The target is a DUF1508 domain-containing protein from Streptomycetaceae.

Target sequence: MGDVLVGRGRCSAAQVGDGLYGWRLKALNGRVVGVSVPCYRTEEAALTACQALCLEGAVAIAEHARIAHVHQGVGWVWTVSLTAGRPLARSPRAYERYGTCRKSLGSFVALLEEVAA

Starting binder sequence: DENEPLGVLEIRRRADGTYVAIFTVKLPGGNKVFTFPPMNERQLEAFEEAASEFLPAIIERERRRAEEEERRRQ

Folding the sequences together gives this model.
Amino acid sequence: MGDVLVGRGRCSAAQVGDGLYGWRLKALNGRVVGVSVPCYRTEEAALTACQALCLEGAVAIAEHARIAHVHQGVGWVWTVSLTAGRPLARSPRAYERYGTCRKSLGSFVALLEEVAA
Amino acid sequence: DENEPLGVLEIRRRADGTYVAIFTVKLPGGNKVFTFPPMNERQLEAFEEAASEFLPAIIERERRRAEEEERRRQ
């Protein structure tokens, strides 16, 4: 039901459609630092996916270049893929400048590294 | 989100400690891929500081070229 603590972060699930769920990764102060790209059929699946990313993903992400997208006319977003190019997580919003988006990705990765440590 | 990306930047670290940036411009007629020369850390910092301006410029140039190509087919 409530948030699931993973190190210094919190995974939460939210309905994103009829019968579909996504996850959000929050810092301890409640700020959302990343959200799921895939949809999940249950809250439990979304939370499990978030926990798995937090526990397994930091090493793979730290060893690979970050992925950034240019949004139409208004900004930059980041996405993260661990395999085959399918995104698992994305920025919670679009950012007007690349540098701001890059720092947002850095915050997400830093939180994952805290969990893995 | 319903909006598709216009350009996608990927930065990969190579085994020798250098970085390779790959920028893909998404176009209706087919994507165009730009692979930048390998960079050390200092060069990568400069690349990323400039990225907000020069990467969108590449997108705009390529979109304009694609529009011109489409007009010539008419």

Every structure and effect on binding described here is a computed estimate, presumably reasonable but never measured.

Q: How should the Arg12Tyr variant rank against the starting design in predicted binding?

A: Below it, so the starting design remains the running best. Binder Arg12, in the first strand, has no steady contact with the target, and the tyrosine variant cannot be placed with confidence. The contacts do not explain the drop.

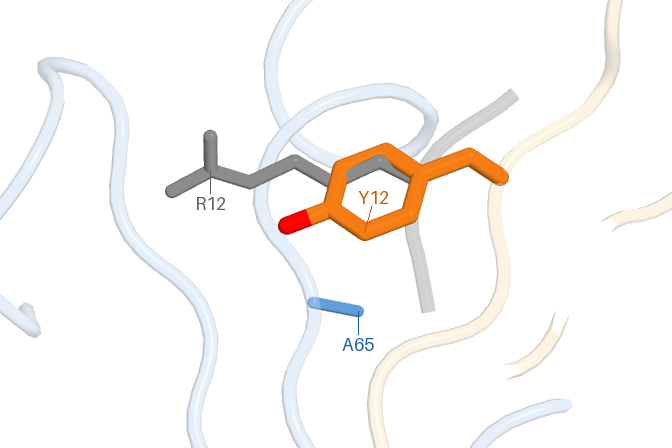
Arg12Tyr near target Ala65, with the old side chain in gray, the new one in orange and target residues in blue. The close-ups each come from a single predicted structure, whose polar contacts are dashed; the text goes by what most predictions agree on, which may be fewer bonds.

Q: Does Leu6Asp raise predicted binding?

A: It does, and the edit is carried forward. Leu6, in the binder's first strand, rests against target Gln72. Aspartate instead pairs its backbone with target His69, hydrogen bonds to His69 and His71, and lies against His71, while binder Pro5 gains contact with target Ala68. A short hydrogen bond acceptor probably suits these histidines better than a hydrocarbon side chain.

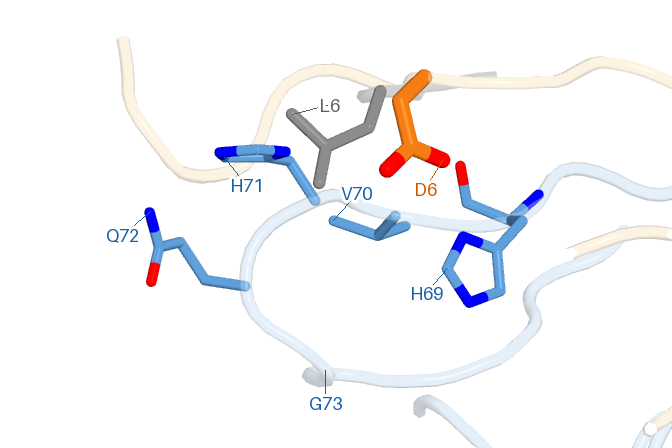
Leu6Asp beside target His69, His71 and Gln72.

Q: If the binder carried Glu2Leu and Leu55Phe, would its modelled binding get stronger?

A: No, it would weaken greatly, and neither edit is kept. In the running best, loop residue Glu2 only grazes target His71, while Leu55 in the helix sits against target Trp76. The variant has no reliable bound position. Phenylalanine may be too bulky beside the tryptophan, but the edits are not tested separately.

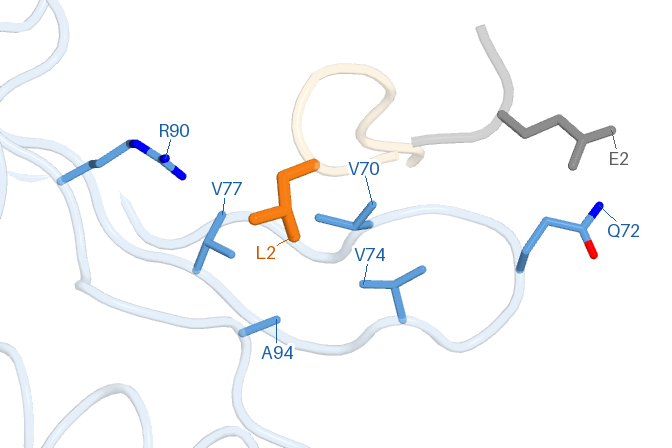
Glu2Leu, laid onto the earlier design's pose, with target Val70, Gln72 and Val74.

Q: Where should Asp6Ser rank against the running best in predicted binding?

A: Far below it, so Asp6 stays. The binder's aspartate hydrogen bonds to target His69 and His71, whereas the serine variant yields no convincing complex. Serine can also form hydrogen bonds, but it is shorter and uncharged, which suggests that polarity alone is not enough here.

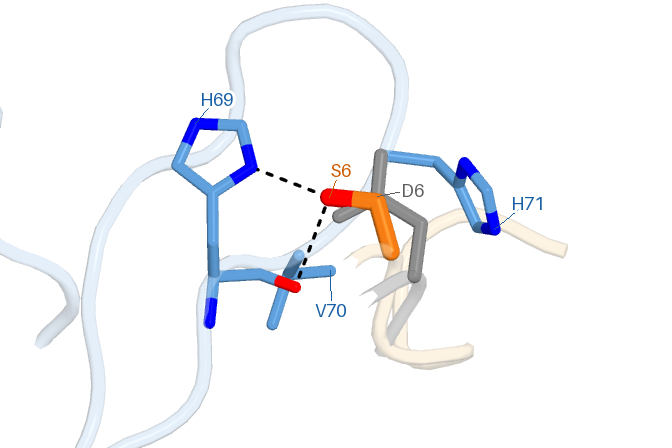
Asp6Ser with target His69, Val70 and His71.

Q: Are Leu9Lys, Glu48Arg and Ser52Leu together expected to raise binding?

A: They aren't; they are expected to lower it sharply and are dropped. Binder Leu9 pairs with the backbone of target Ile67, and all three original residues touch target Tyr98. From the helix, Glu48 also forms a salt bridge with target Arg102. The variant's placement is uncertain. Charge at a hydrophobic contact, repulsion from Arg102 or loss of the serine's hydrogen bond could each contribute.

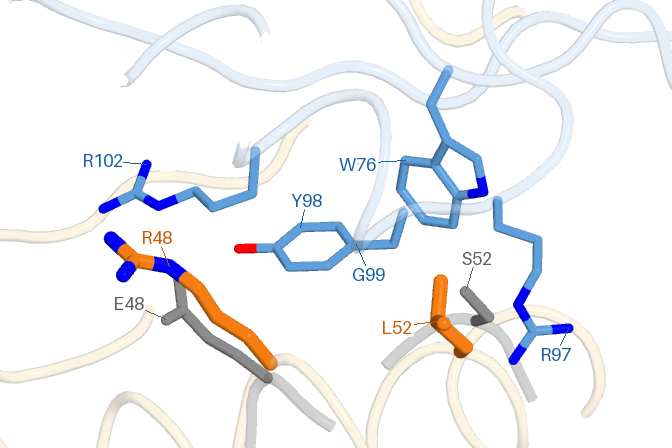
Glu48Arg and Ser52Leu, laid onto the earlier design's pose, near target Tyr98, Gly99 and Arg102.

Q: With Glu48Asn, would the binder's predicted hold on the target get stronger?

A: Yes, and this becomes the running best. Asparagine gives up the salt bridge with target Arg102, yet still lies against Arg102 and Tyr98 and hydrogen bonds to the tyrosine. Binder Ser52 switches its hydrogen bond from the backbone of target Tyr98 to that of Gly99, and binder Leu55 now reaches Tyr98. The shorter side chain may let the helix settle more favorably.

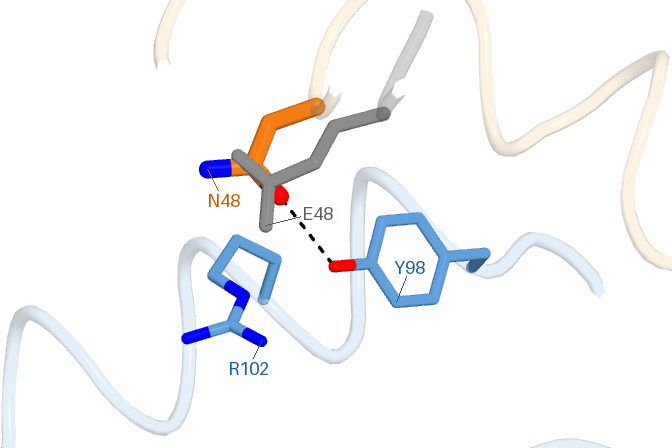
Glu48Asn beside target Tyr98 and Arg102.

Q: How should Asp6Gly rank against the running best in modelled binding?

A: Far below it, and the edit is discarded. Binder Asp6 hydrogen bonds to target His69 and rests on both His69 and His71; with glycine, no dependable pose emerges. Removing the side chain presumably costs those contacts and may also loosen the strand.

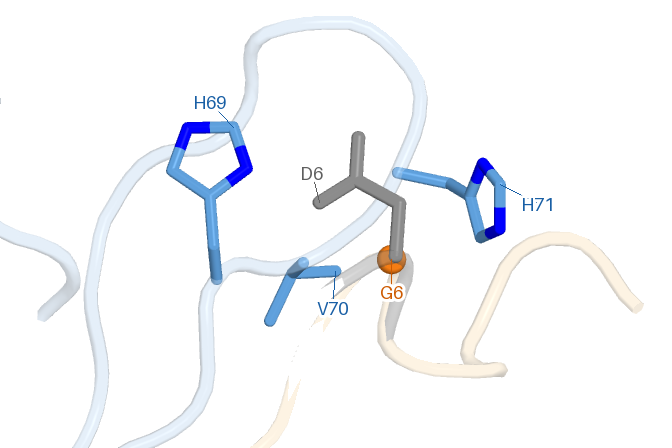
Asp6Gly with target His69, Val70 and His71.

Q: Do Glu4Asn and Asp6Asn raise predicted binding?

A: They don't; they lower it greatly, and neither is kept. Binder loop position 4 loses a faint contact with target His71. Asn6 retains the hydrogen bonding to target His69 but no longer rests on His71. Both edits remove negative charge near these histidines, which may matter, though the blame cannot be divided.

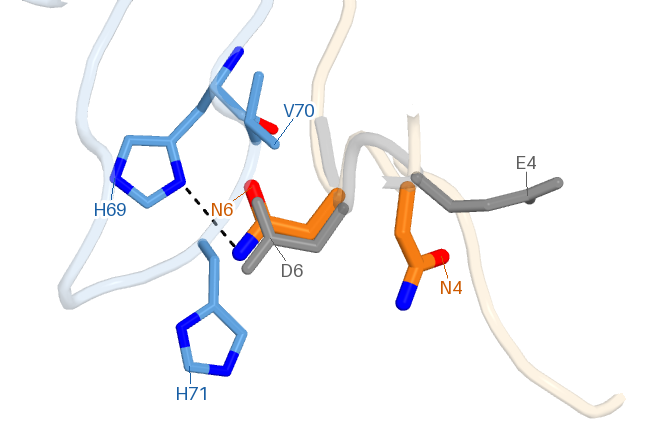
Asp6Asn and Glu4Asn near target His69, Val70 and His71.

Q: If the binder carried Val8Tyr, Arg12Trp and Leu55Met, would its computed binding get stronger?

A: No, it would weaken a great deal, so the running best stands. Binder Val8 lies against target Arg66, binder Leu55 touches target Trp76 and Tyr98, and binder Arg12 has no steady partner. The variant cannot be positioned reliably. Large rings on the strand or a more flexible side chain on the helix might spoil the fit.

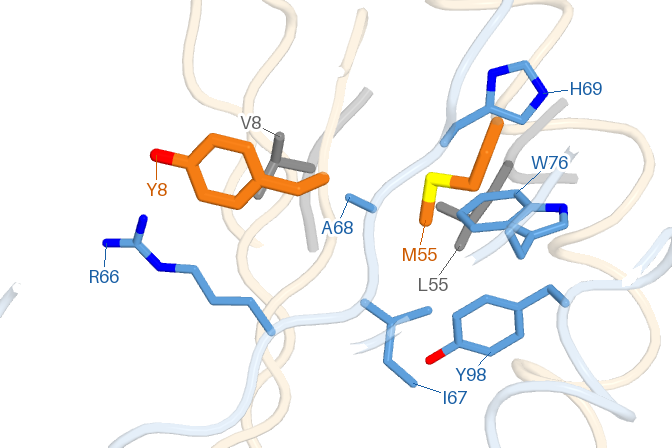
Val8Tyr and Leu55Met with target Arg66, Trp76 and Tyr98.

Q: Where should a variant with Glu2Leu, Asp6Gln and Val8Gly rank in predicted binding?

A: Far below the running best, and it is set aside. The edits replace the binder residues that brush target His71, hydrogen bond to His69 and lean on Arg66, respectively, and no trustworthy complex results. Glutamine is longer than aspartate and neutral, and glycine favors strands much less than valine, so several causes are plausible.

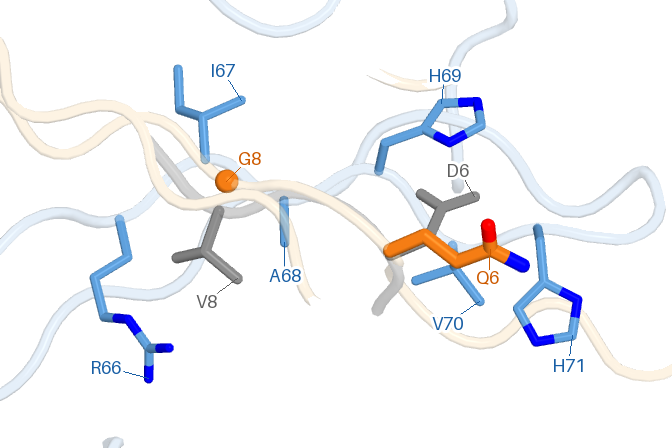
Asp6Gln and Val8Gly, laid onto the earlier design's pose, along target Arg66 to His71.

Q: Are Pro5Glu and Gly7Ala expected to raise binding?

A: They are, and both are carried forward. In the binder's loop, Glu5 keeps proline's contact with target Ala68 and forms a salt bridge with target Arg66, which binder Glu10 gives up. Ala7 preserves the backbone bond to target His69. Backbone pairing also spreads, with binder Glu4, Ile11 and Arg13 joining target His71, Ala65 and Glu63, respectively. Proline and glycine are both poor strand formers, so either replacement could help.

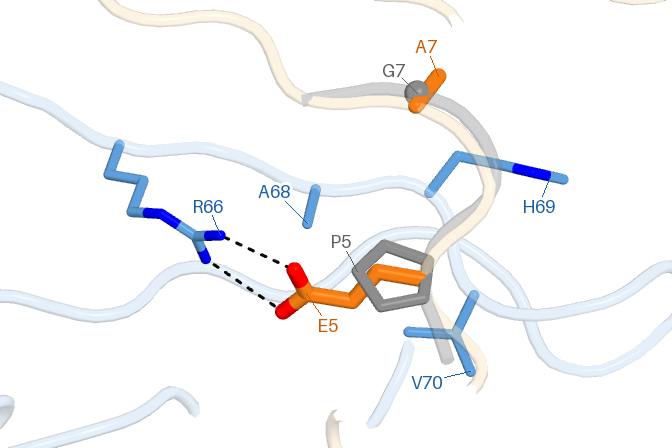
Pro5Glu and Gly7Ala beside target Arg66, Ala68 and His69.

Q: With Asp6Tyr and Glu53Ala, would predicted binding get stronger?

A: No, it would weaken sharply, and the pair is dropped. Binder Tyr6 still pairs with the backbone of target His69, but its other hydrogen bond goes to His71 instead of His69. In the helix, Ala53 loses glutamate's salt bridge with target Arg97. Binder Arg13, Asn48 and Pro56 also lose their packing against target Glu63, Tyr98 and Trp76, suggesting a wider shift that neither edit can be singled out for.

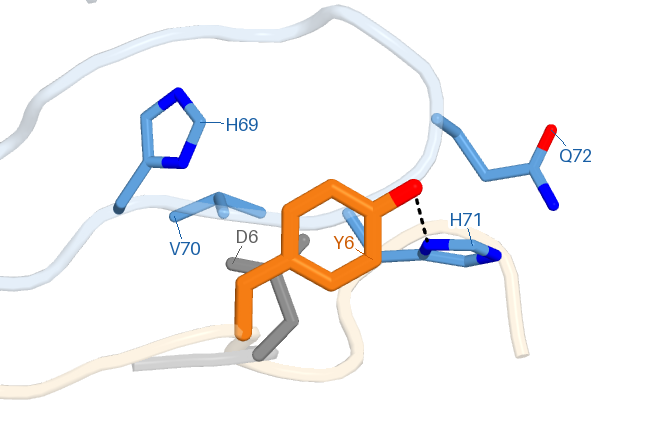
Asp6Tyr with target His69, His71 and Gln72.

Q: How should Ile59Leu rank against the running best in computed binding?

A: Below it, so Ile59 stays. From the binder's helix, isoleucine touches both target His69 and Trp76, while leucine reaches only His69. Binder Glu10 regains its salt bridge with target Arg66, apparently without making up the difference. These side chains are isomers, so the position of the branch probably matters.

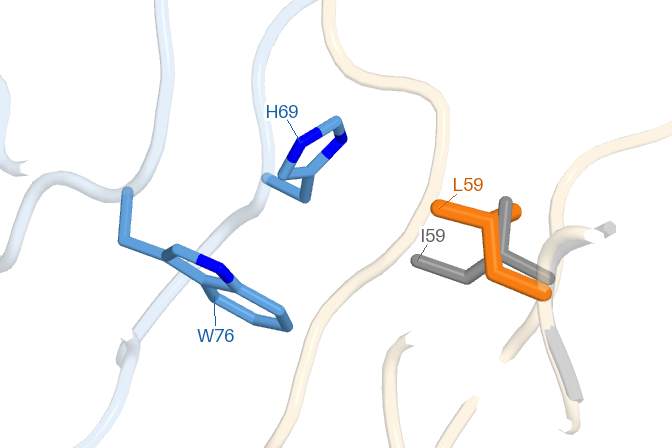
Ile59Leu beside target His69 and Trp76.

Q: Does Ala7Leu raise modelled binding?

A: It doesn't; it lowers it greatly and is not kept. The backbone bond to target His69 survives, but binder Arg13 and Pro56 no longer nestle against target Glu63 and Trp76, and binder Glu53 loses its salt bridge with target Arg97. Since glycine and alanine are both accommodated, leucine's bulk may push the strand and helix out of position.

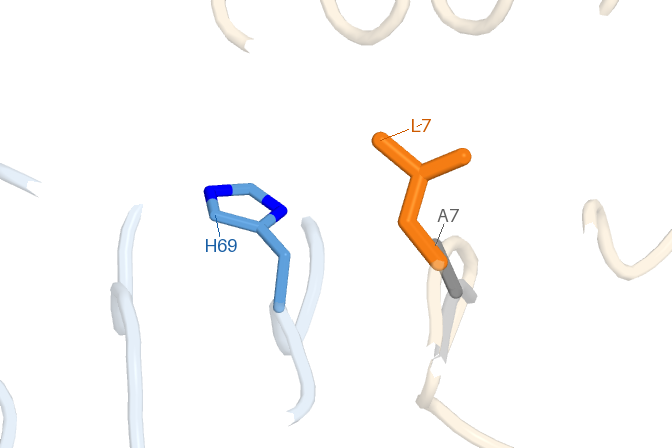
Ala7Leu next to target His69.

Q: If the binder carried Glu4Lys and Leu9Phe, would its predicted binding get stronger?

A: No, it would weaken, and the running best is unchanged. Both positions keep their backbone pairing. Binder Lys4 adds a hydrogen bond from its backbone to target His71, and binder Phe9 presses on target Ile67 as well as Tyr98. Contacts are gained here, so they do not account for the decline.

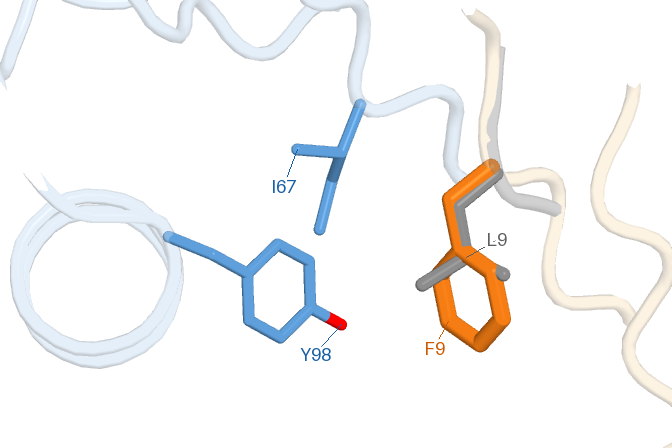
Leu9Phe with target Ile67 and Tyr98.

Q: Where should Glu5Arg rank against the running best in predicted binding?

A: Far below it, so Glu5 stays. Arginine still touches target Ala68 but cannot form the salt bridge with target Arg66. Although binder Glu4 gains a hydrogen bond to target His71, binder Ile11 and Arg13 lose their backbone pairing with target Ala65 and Glu63. Replacing attraction with like charge probably helps to peel the strands apart.

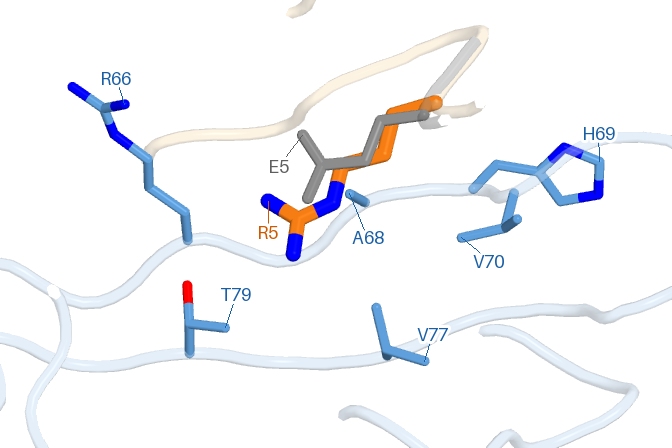
Glu5Arg near target Arg66, Ala68 and Val70.

Q: Do Glu49Arg, Ser52Asp and Arg63Lys raise predicted binding?

A: They do, and all three helix edits are kept. Binder Asp52 hydrogen bonds to the backbone of both target Tyr98 and Gly99, where serine reaches only Gly99. Binder position 49 has no steady contact before or after, position 63 loses a glancing one with target Gln72, and Glu53 loses its salt bridge with target Arg97. Aspartate suits backbone NH groups near the start of a helix, making it a plausible contributor, but no variant isolates it.

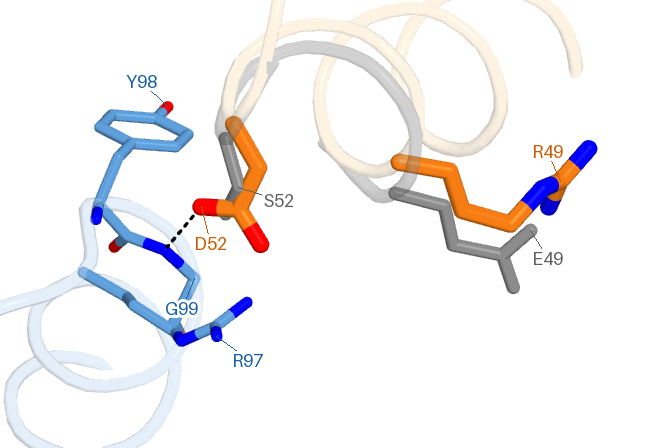
Ser52Asp and Glu49Arg with target Arg97, Tyr98 and Gly99.

Q: With Asp6Asn, Lys26Tyr and Asn48His, would modelled binding get stronger?

A: No, it would weaken, and the edits are dropped. Binder Asn6 hydrogen bonds to target His69 and His71, and Tyr26, in the binder's second strand, removes a positive charge near target Arg66. Binder His48 hydrogen bonds to target Tyr98 and Arg102 but no longer lies against the tyrosine, while binder Val8 gains contact with target Ala68. Losing the tyrosine packing or aspartate's charge may outweigh the apparent gains.

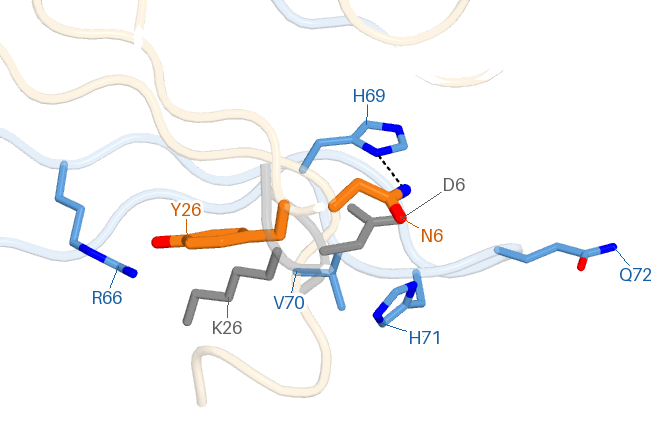
Asp6Asn and Lys26Tyr near target Arg66, His69 and His71.

The overall best design carries Pro5Glu, Leu6Asp, Gly7Ala, Glu48Asn, Glu49Arg, Ser52Asp and Arg63Lys. It is predicted to bind far better than the starting design, and its interface is modelled with confidence.

Final binder sequence: DENEEDAVLEIRRRADGTYVAIFTVKLPGGNKVFTFPPMNERQLEAFNRAADEFLPAIIEREKRRAEEEERRRQ

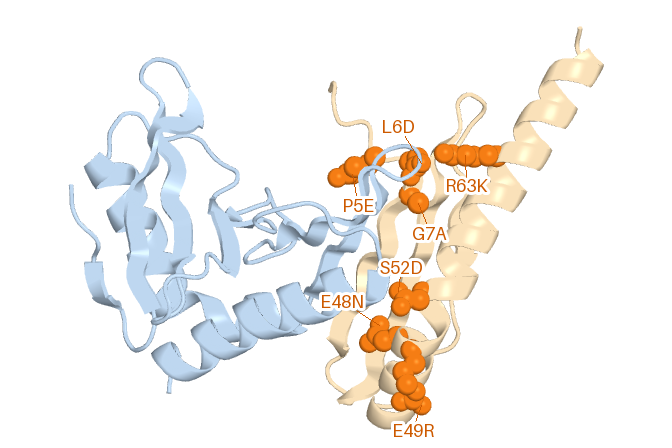
The whole final complex, with the target in pale blue, the binder in pale orange and side chains that differ from the start as orange spheres.

The predictions favor a binder whose residues 4 to 13 pair, backbone to backbone, along target Glu63 to His71. Aspartate is the preferred residue tried at binder position 6, beside target His69 and His71. Position 5 favors glutamate, which can bridge to target Arg66, and position 7 a small side chain such as alanine. Binder Val8 and Leu9 supply modest hydrophobic surfaces against target Arg66 and Tyr98.

On the binder's helix, the predictions favor short polar side chains near target Tyr98, Gly99 and Arg102: asparagine at 48 and, less certainly, aspartate at 52. Nonpolar binder residues Ala51, Leu55, Pro56 and Ile59 cover target Tyr98 and Trp76, with isoleucine preferred over leucine at 59.

The clearest things to avoid in the binder, according to the single edits modelled, are arginine at 5, leucine, serine or glycine at 6, leucine's bulk at 7 and tyrosine at 12. Aromatic replacements at 6, 8, 9 and 55 appear only in combinations predicted to bind less well, so they call for caution, though their individual effects are unknown.